Binding an acyl carrier protein with a nanobody

The starting design is a 121-residue nanobody modelled against a mostly helical face of an acyl carrier protein from Actinomycetes. All structures and binding outcomes here are computed predictions, not laboratory measurements.

Target: MTADRVRALISAMAPDRGAPVEDGRRLIEDLGFDSLRLMELTVVLERAFDLPRYRPEELIGVRRVGDVVELIAGSLRAKGEPSEVRS

Starting binder: QWQLVESGGGLVQAGGSLRLSCTASGFLLSRHINAWYRQTAGNEREWVAFITSSGFPIYAKSVKGRFTISRDNAKNTVYLQMNSLKPEDTAVYYCATIAFDLRILSYEYYWGQGTPVTVSS

Co-folded model of the target and the binder:
């Protein structure tokens, strides 16, 4: 499922490995991402899901794991691909 | 100046293996995302694999389980081990580095010259 793959990628790339990867977790404060690691994650997600480059304004308000799940799921729906997403 | 030089391409029979190498000069590969892309005539470059600055590998669906990306930081070299090759893997393979500029929230690709791979049936 899309949501599971997004969470798995976040888990694999998170600097802080002690916290479980749940939709409520904050990328910076709970999982230890910094600006470089967030941009790496963005590039990885774009290629993993075959998406065009995100514009910076599309990333505003993306602070938690669940926000990333919704961003990717929304982008896939815009391409016409089926997906299932949990908030 | 930043340079990437690929090597290891060639002719191989279907089912065979090749290992591509990409050596960087002027910068450290370990500080960036390193990538392999491939291109067939008349088409855009297709993503094959990433390795992140921390060493985490990610693969395109078409190659997952057959290809392995790795990096040797001491040699400043990234590799693509290609196993179970198919004729549809025939392409020019390009090494790339993705450099991020946090001041302007942008990233740029730096490309090698490419190394051709032909997989015969």
């Amino acid at each position: 499922m899309t949501a599971d793959r997004v969470r798995a990628l976040i888990s694999a790339m998170a600097p802080d490995r002690g916290a479980p990867v749940e939709d409520g977790r904050r990328l910076i404060e709970d999982l230890g991402f910094d600006s470089l690691r967030l941009m790496e994650l963005t590039v990885v997600l774009e290629r993993a899901f075959d998406l065009p480059r995100y514009r910076p304004e599309e990333l505003i308000g993306v602070r938690r794991v669940g926000d990333v799940v919704e961003l990717i799921a929304g982008s896939l729906r815009a391409k016409g691909e089926p997906s299932e997403v949990r908030s | 100046q930043w340079q990437l030089v690929e090597s290891g391409g060639g002719l191989v029979q279907a089912g065979g293996s090749l290992r591509l190498s990409c050596t960087a000069s002027g910068f450290l590969l370990s500080r960036h995302i390193n990538a392999w892309y491939r291109q067939t005539a008349g088409n855009e470059r297709e993503w094959v694999a990433f390795i992140t600055s921390s060493g985490f590998p990610i693969y395109a669906k078409s190659v997952k389980g057959r290809f392995t990306i790795s990096r040797d930081n001491a040699k400043n070299t990234v590799y693509l081990q290609m196993n179970s090759l198919k004729p549809e893997d025939t392409a020019v393979y390009y090494c790339a580095t993705i450099a991020f500029d946090l001041r302007i929230l942008s990233y740029e690709y730096y490309w090698g010259q490419g190394t051709p791979v032909t997989v015969s049936s």

Numbering is sequential along each chain, not by an antibody scheme. The binder's Ile33, in CDR1, rests on target Glu40 and Val43, and its framework Trp47 meets target Arg47. In CDR2, Phe50 covers target Val43, Val44 and Arg47, Ser53 hydrogen-bonds to target Glu40, Phe56 lies on target Ala12 and Met13, and Ile58 touches target Val44. In CDR3, Phe100 and Leu102 share target Leu36 and Met39, Leu105 meets target Pro56, and Tyr107 hydrogen-bonds to target Glu46 and Arg53.

Each candidate mutates the parent sequence, meaning the best binder so far, and is compared with it.

Problem. What is the call on tyrosine in place of Ile33, asparagine in place of Ser53, isoleucine in place of Phe100 and phenylalanine in place of Leu102: keep, cut or indifferent?

Solution. Cut; predicted binding worsens sharply. No reliable pose emerges, so contacts cannot explain the loss. Reshaping both side chains over target Leu36 and Met39 may spoil the fit, although both remain hydrophobic.

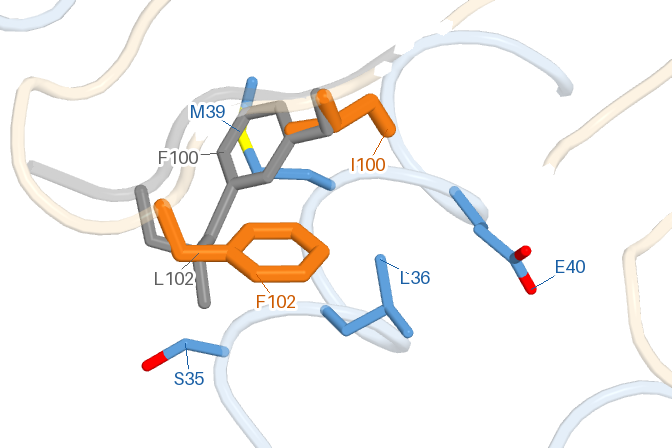
Phenylalanine in place of Leu102 and isoleucine in place of Phe100, overlaid on the parent's pose, with old side chains gray, new ones orange, and target Leu36 and Met39 blue. Dashes in these pictures mark polar contacts in a single prediction; the text goes by what most predictions agree on, which may be fewer bonds.

Problem. With asparagine in place of Ile33, tryptophan in place of Phe50, tyrosine in place of Ser54 and isoleucine in place of Phe56, would the binder lose grip?

Solution. Yes, its predicted grip loosens greatly, and its placement is uncertain. Binder Ile33 and Phe50 both cover target Val43, which may suit neither a polar amide nor a larger ring.

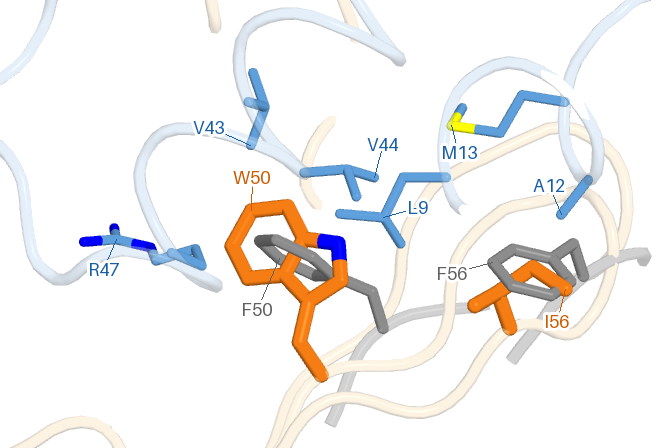
Tryptophan in place of Phe50 and isoleucine in place of Phe56, near target Ala12, Met13, Val43 and Arg47.

Problem. Do tryptophan in place of Phe50 and phenylalanine in place of Ile58 do anything to binding?

Solution. Yes, they are predicted to weaken it severely. Trp50 keeps the old ring's partners, and Phe58 reaches beyond target Val44 to Leu9, Ala12 and Met13. However, binder Phe56 loses target Met13, suggesting that the added bulk displaces a neighbour.

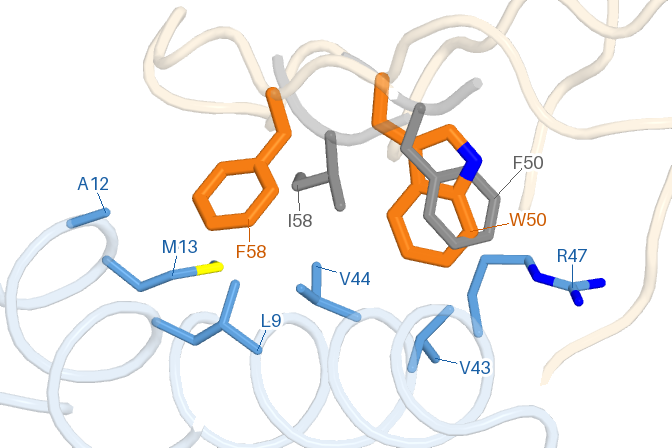
Tryptophan in place of Phe50 and phenylalanine in place of Ile58, near target Leu9, Met13, Val44 and Arg47.

Problem. With tyrosine in place of Phe50, tryptophan in place of Thr52, glutamine in place of Ser54 and phenylalanine in place of Ile58, does the nanobody bind more or less avidly?

Solution. Far less avidly, the prediction suggests, with no settled pose. Binder Thr52 only grazes target Met13 and Glu40, but that need not mean there is room, and four enlargements may overcrowd CDR2.

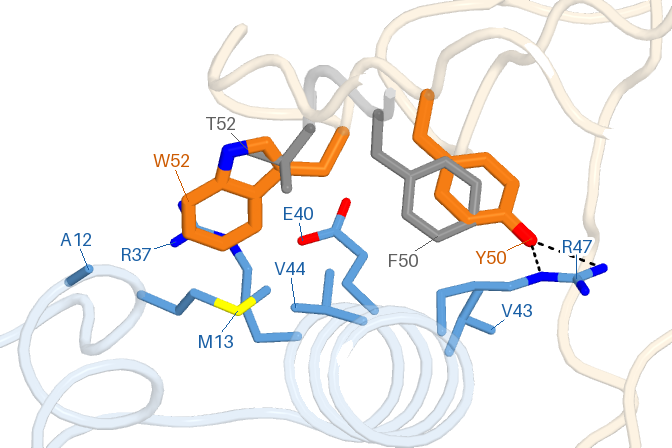
Tyrosine in place of Phe50 and tryptophan in place of Thr52, near target Met13, Glu40 and Val44.

Problem. Would tryptophan in place of Ile33, lysine in place of Ser53, tyrosine in place of Ser54 and phenylalanine in place of Ile98 bind better or worse than the parent sequence?

Solution. Much worse, as modelled, and the binder cannot be placed reliably. Lysine complements target Glu40 in charge, but may be too long to reproduce serine's close hydrogen bonding, especially amid three new rings.

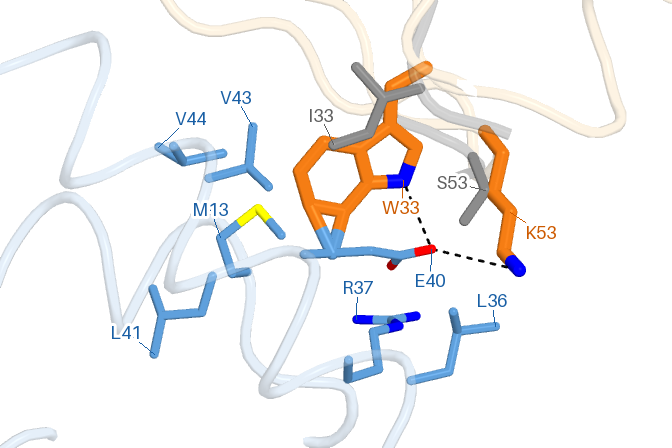
Tryptophan in place of Ile33 and lysine in place of Ser53, near target Arg37, Glu40 and Val43.

Problem. Do histidine in place of Ile33, glutamine in place of Ser53, leucine in place of Phe100 and glutamine in place of Tyr107 weaken binding?

Solution. Yes, predicted binding falls steeply. The new geometry is unresolved, but both of the binder's hydrogen-bonding residues change, possibly disturbing the links to target Glu40, Glu46 and Arg53 together.

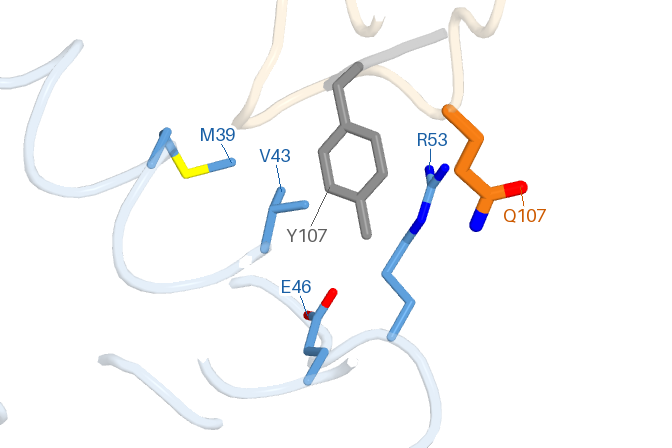
Glutamine in place of Tyr107, overlaid on the parent's pose near target Glu46 and Arg53.

Problem. Keep, cut or indifferent: tryptophan in place of Ile58, threonine in place of Phe100, glutamine in place of Leu102 and tryptophan in place of Tyr107?

Solution. Cut; computed binding is far poorer, with no dependable pose. Polar threonine and glutamine are probably poor covers for the greasy target Leu36 and Met39, which previously lie under two hydrophobic side chains.

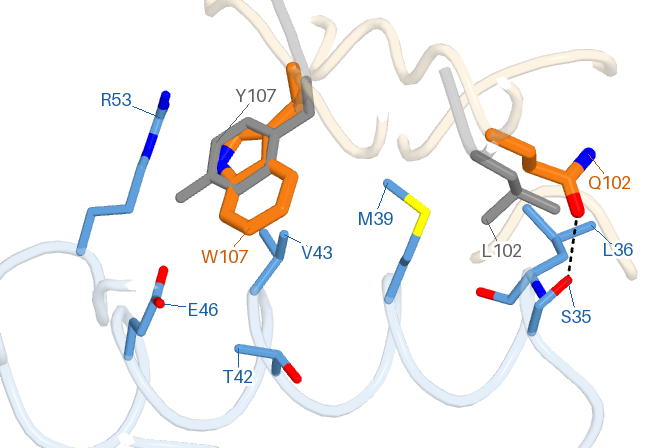
Tryptophan in place of Tyr107 and glutamine in place of Leu102, near target Leu36, Met39 and Glu46.

Problem. Would a candidate with threonine in place of Ser53 and serine in place of Glu108 lose grip?

Solution. Yes, its grip is expected to loosen. Thr53 retains the hydrogen bonds to target Glu40 and adds packing there, while binder Leu102 loses target Ser35. Neither residue at binder position 108 makes a lasting contact, so the contacts leave the cause unclear.

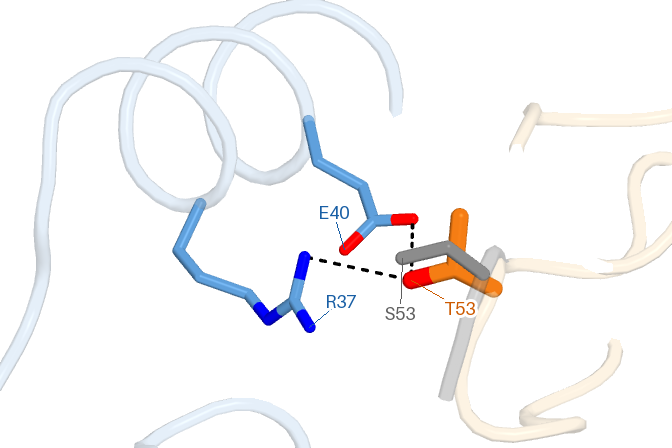
Threonine in place of Ser53, near target Arg37 and Glu40.

Problem. Do serine in place of Ile33, glutamate in place of Ser54, phenylalanine in place of Ile58 and asparagine in place of Phe100 affect binding at all?

Solution. Yes, they greatly weaken modelled binding. Ser33 trades its packing for a hydrogen bond to target Glu40, and Glu54 turns a faint contact with target Arg37 into a salt bridge. Phe58 spreads onto target Leu9, Ala12 and Met13, while binder Phe56 shifts from the latter two to target Arg17. Asn100 loses target Leu36, Phe50 loses target Arg47, and binder Lys61 nears the like-charged target Arg5. The polar gains apparently cannot repay the disrupted packing.

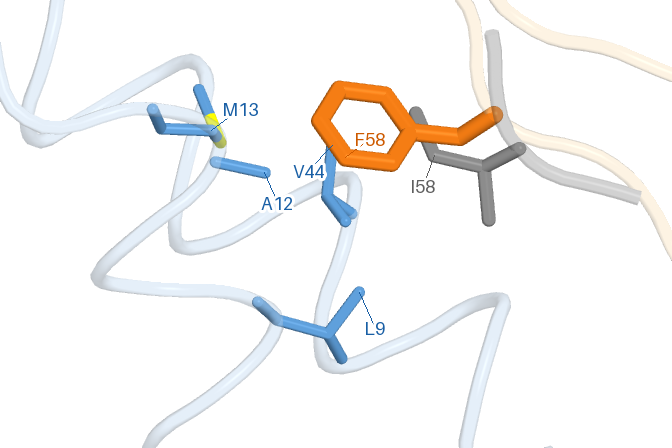
Phenylalanine in place of Ile58, near target Leu9, Ala12, Met13 and Val44.

Problem. With lysine in place of Thr52 and glutamate in place of Ser54, is the target bound more or less avidly?

Solution. Much less avidly, by prediction. The charges look matched to nearby target Glu40 and Arg37, yet no convincing complex forms. Burying a long, charged lysine beside target Met13 may cost more than pairing returns.

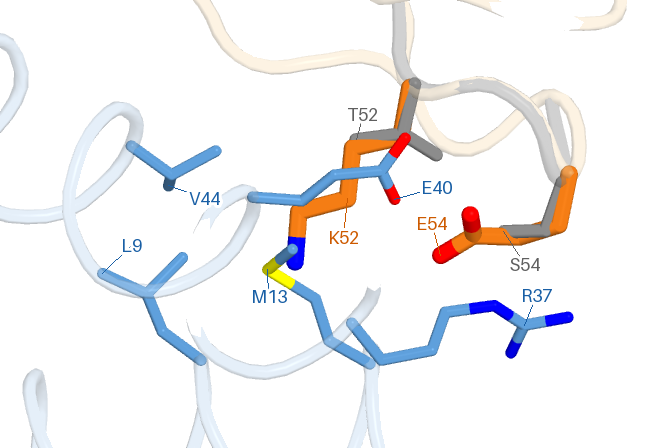
Lysine in place of Thr52 and glutamate in place of Ser54, overlaid on the parent's pose near target Met13, Arg37 and Glu40.

Problem. Would valine in place of Phe50 and tryptophan in place of Tyr107 bind better or worse than the parent sequence?

Solution. Far worse in the prediction, and the pose is doubtful. Valine probably cannot span target Val43, Val44 and Arg47, while tryptophan lacks tyrosine's hydroxyl for bonding to target Glu46.

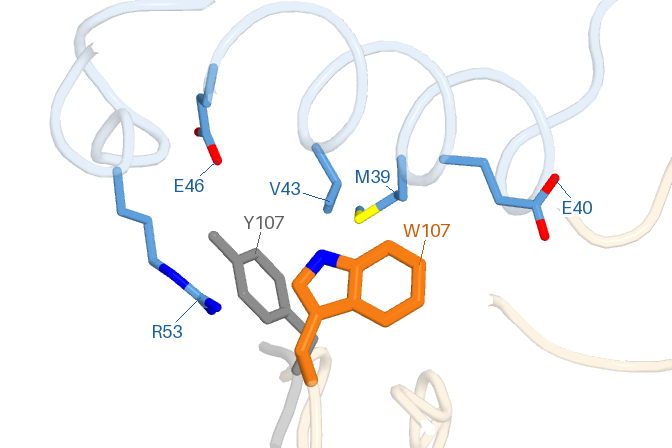
Tryptophan in place of Tyr107, near target Val43, Glu46 and Arg53.

Problem. Do glutamine in place of Phe50, tryptophan in place of Phe56, alanine in place of Leu105 and aspartate in place of Tyr107 weaken binding?

Solution. Yes, computed binding drops heavily, leaving no trustworthy pose. Aspartate may repel target Glu46, and glutamine and alanine offer less hydrophobic surface to the target's valines and Pro56.

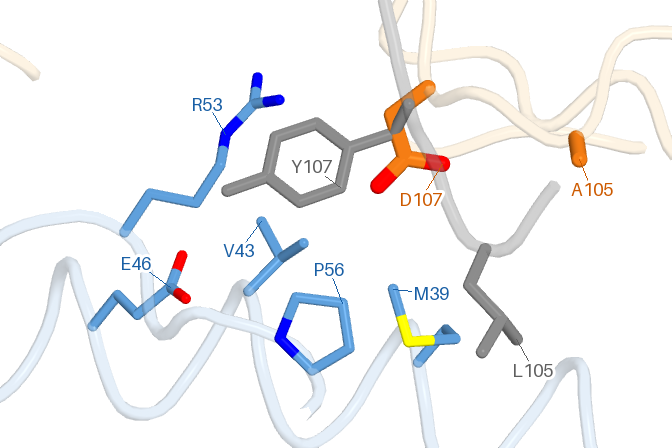
Aspartate in place of Tyr107 and alanine in place of Leu105, overlaid on the parent's pose near target Glu46, Arg53 and Pro56.

Problem. What is the call on valine in place of Thr52 and phenylalanine in place of Leu105: keep, cut or indifferent?

Solution. Keep; predicted binding improves. Val52 swaps a hydroxyl for a methyl, still skimming target Met13 and Glu40 and now Val44 too. Phe105 lies on target Met39 and Leu59 instead of Pro56. Both plausibly suit their hydrophobic neighbours, though neither is tested alone. The parent sequence now carries both mutations.

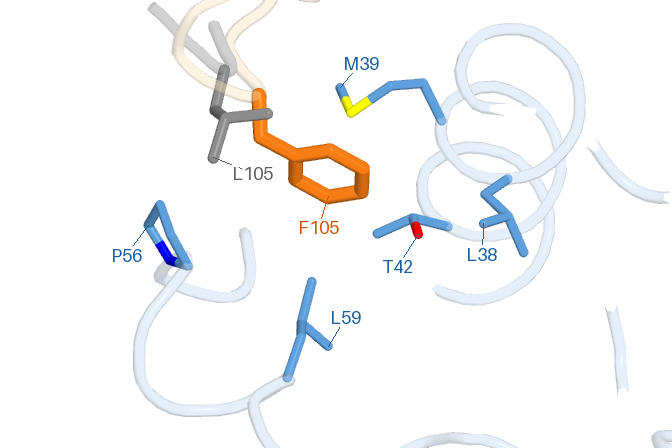
Phenylalanine in place of Leu105, near target Met39, Pro56 and Leu59.

Problem. With alanine in place of Val52 and isoleucine in place of Phe105, would the binder lose grip?

Solution. Yes, its modelled grip loosens a great deal. Ala52 settles against target Met13, Ile105 keeps target Met39 but trades Leu59 for Pro56, and binder Tyr107 loses a contact with target Met39. The smaller side chains may fill the interface less well.

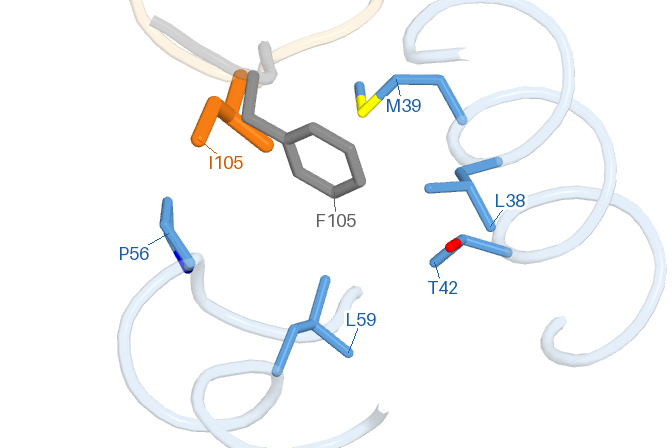
Isoleucine in place of Phe105, near target Met39, Pro56 and Leu59.

Problem. Do methionine in place of Ile33, leucine in place of Phe105, threonine in place of Ser106 and serine in place of Glu108 do anything to binding?

Solution. Not really; the prediction is about neutral, and the parent sequence stays. Met33 preserves the packing on target Glu40 and Val43, Thr106 brushes target Arg53 instead of Met39, and Leu105 and Ser108 have no stable partner. Binder Val52 gains packing on target Glu40, which may help offset the lost ring.

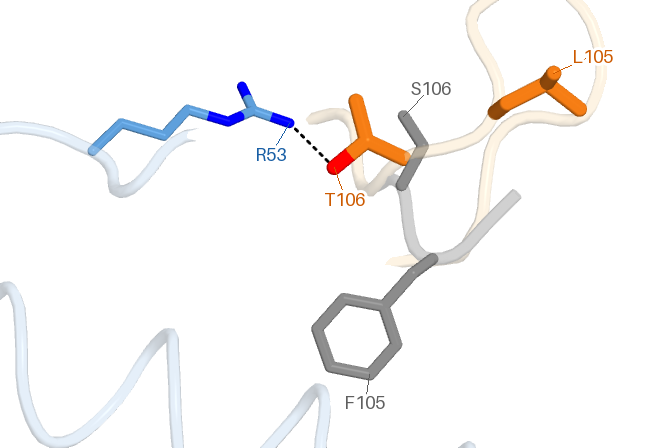
Leucine in place of Phe105 and threonine in place of Ser106 near target Arg53, with the parent overlaid on the new pose.

Problem. With glycine in place of His32, leucine in place of Phe100, threonine in place of Ser106 and phenylalanine in place of Tyr107, is binding more or less avid?

Solution. Far less avid, as computed. In the parent sequence Phe100 covers target Leu36, Met39, Glu40 and Val43, of which leucine retains only Met39. Phe107 keeps the backbone hydrogen bond to target Arg53 but loses the other bonds to target Glu46 and Arg53. Gly32 and Thr106 remain peripheral, so the losses at 100 and 107 are the likelier causes.

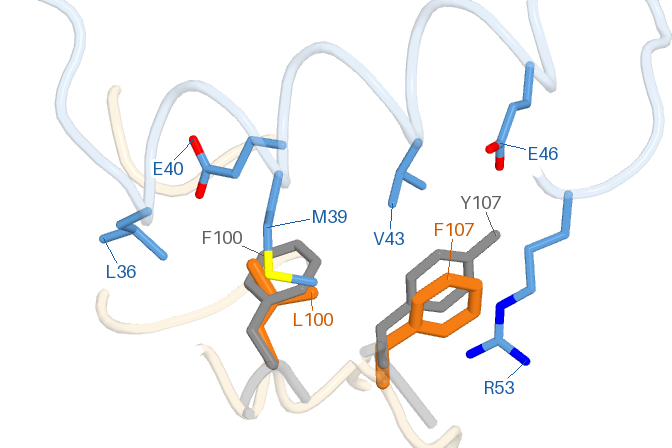
Phenylalanine in place of Tyr107 and leucine in place of Phe100, near target Leu36, Met39, Glu46 and Arg53.

Problem. Would methionine in place of Ile33, threonine in place of Ser53, threonine in place of Ser106 and arginine in place of Tyr107 bind better or worse than the parent sequence?

Solution. Better, by prediction, and all four mutations join the parent sequence. Arg107 replaces tyrosine's hydrogen bonds with a salt bridge to target Glu46 and still lies along target Val43 and Arg53, despite the latter's like charge. Thr53 keeps its bonds to target Glu40 and adds packing there and on target Leu36. Met33 and Thr106 change contacts little, while binder Val52 gains target Glu40 and Phe105 loses target Leu59. The salt bridge is a plausible contributor, but its effect is not isolated.

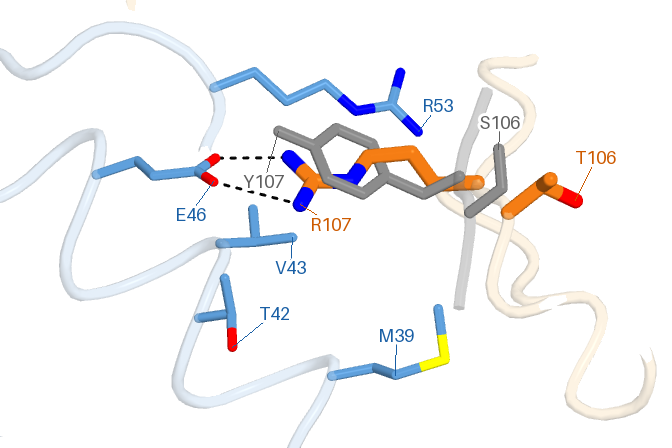
Arginine in place of Tyr107 and threonine in place of Ser106, near target Val43, Glu46 and Arg53.

Problem. Do arginine in place of Phe50 and tyrosine in place of Val52 weaken binding?

Solution. Yes, predicted binding is far weaker, with no clear docking arrangement. Arginine would bring charge onto the target's valines beside its positive Arg47, and tyrosine may not fit where valine meets target Glu40.

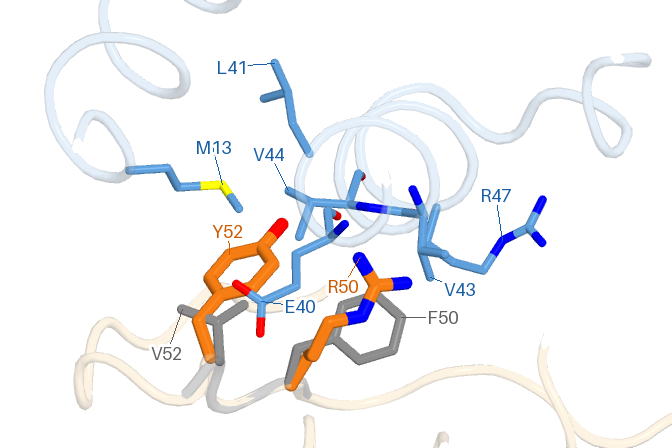
Tyrosine in place of Val52 and arginine in place of Phe50, overlaid on the parent's pose near target Glu40, Val44 and Arg47.

The best design carries Met33, Val52, Thr53, Phe105, Thr106 and Arg107. It is predicted to bind far better than the start, through a confidently modelled interface.

Final binder: QWQLVESGGGLVQAGGSLRLSCTASGFLLSRHMNAWYRQTAGNEREWVAFIVTSGFPIYAKSVKGRFTISRDNAKNTVYLQMNSLKPEDTAVYYCATIAFDLRIFTREYYWGQGTPVTVSS

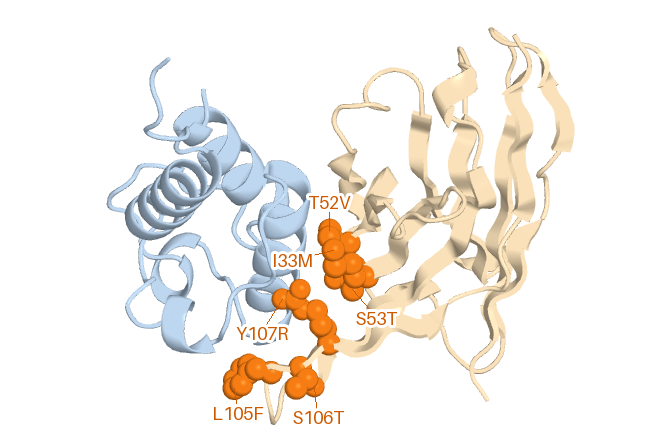
The final complex, with the target pale blue, the binder pale orange and side chains that differ from the start as orange spheres.

The predictions favor close hydrophobic cover of target Leu36, Met39, Val43 and Val44, supplied by binder Phe50 and Phe100 with Ile58, Leu102 and isoleucine or methionine at 33. Binder Trp47 and Phe56 extend that cover. Compact valine at 52 and phenylalanine at 105 are favored as a pair, although one candidate gives up that ring without a net loss.

For polar contacts, they favor a small hydroxyl residue at binder position 53 for target Glu40, with threonine's value depending on the accompanying mutations. At binder position 107 they favor arginine or tyrosine, which can lie on target Val43 while bonding to target Glu46.

They disfavor candidates that replace binder Phe50 or Phe100, put an aromatic ring at 33 or 58, or bring bulk or charge to 52. Every candidate combines mutations, so these warnings are inferences, but added contacts seem to help little when they displace existing packing.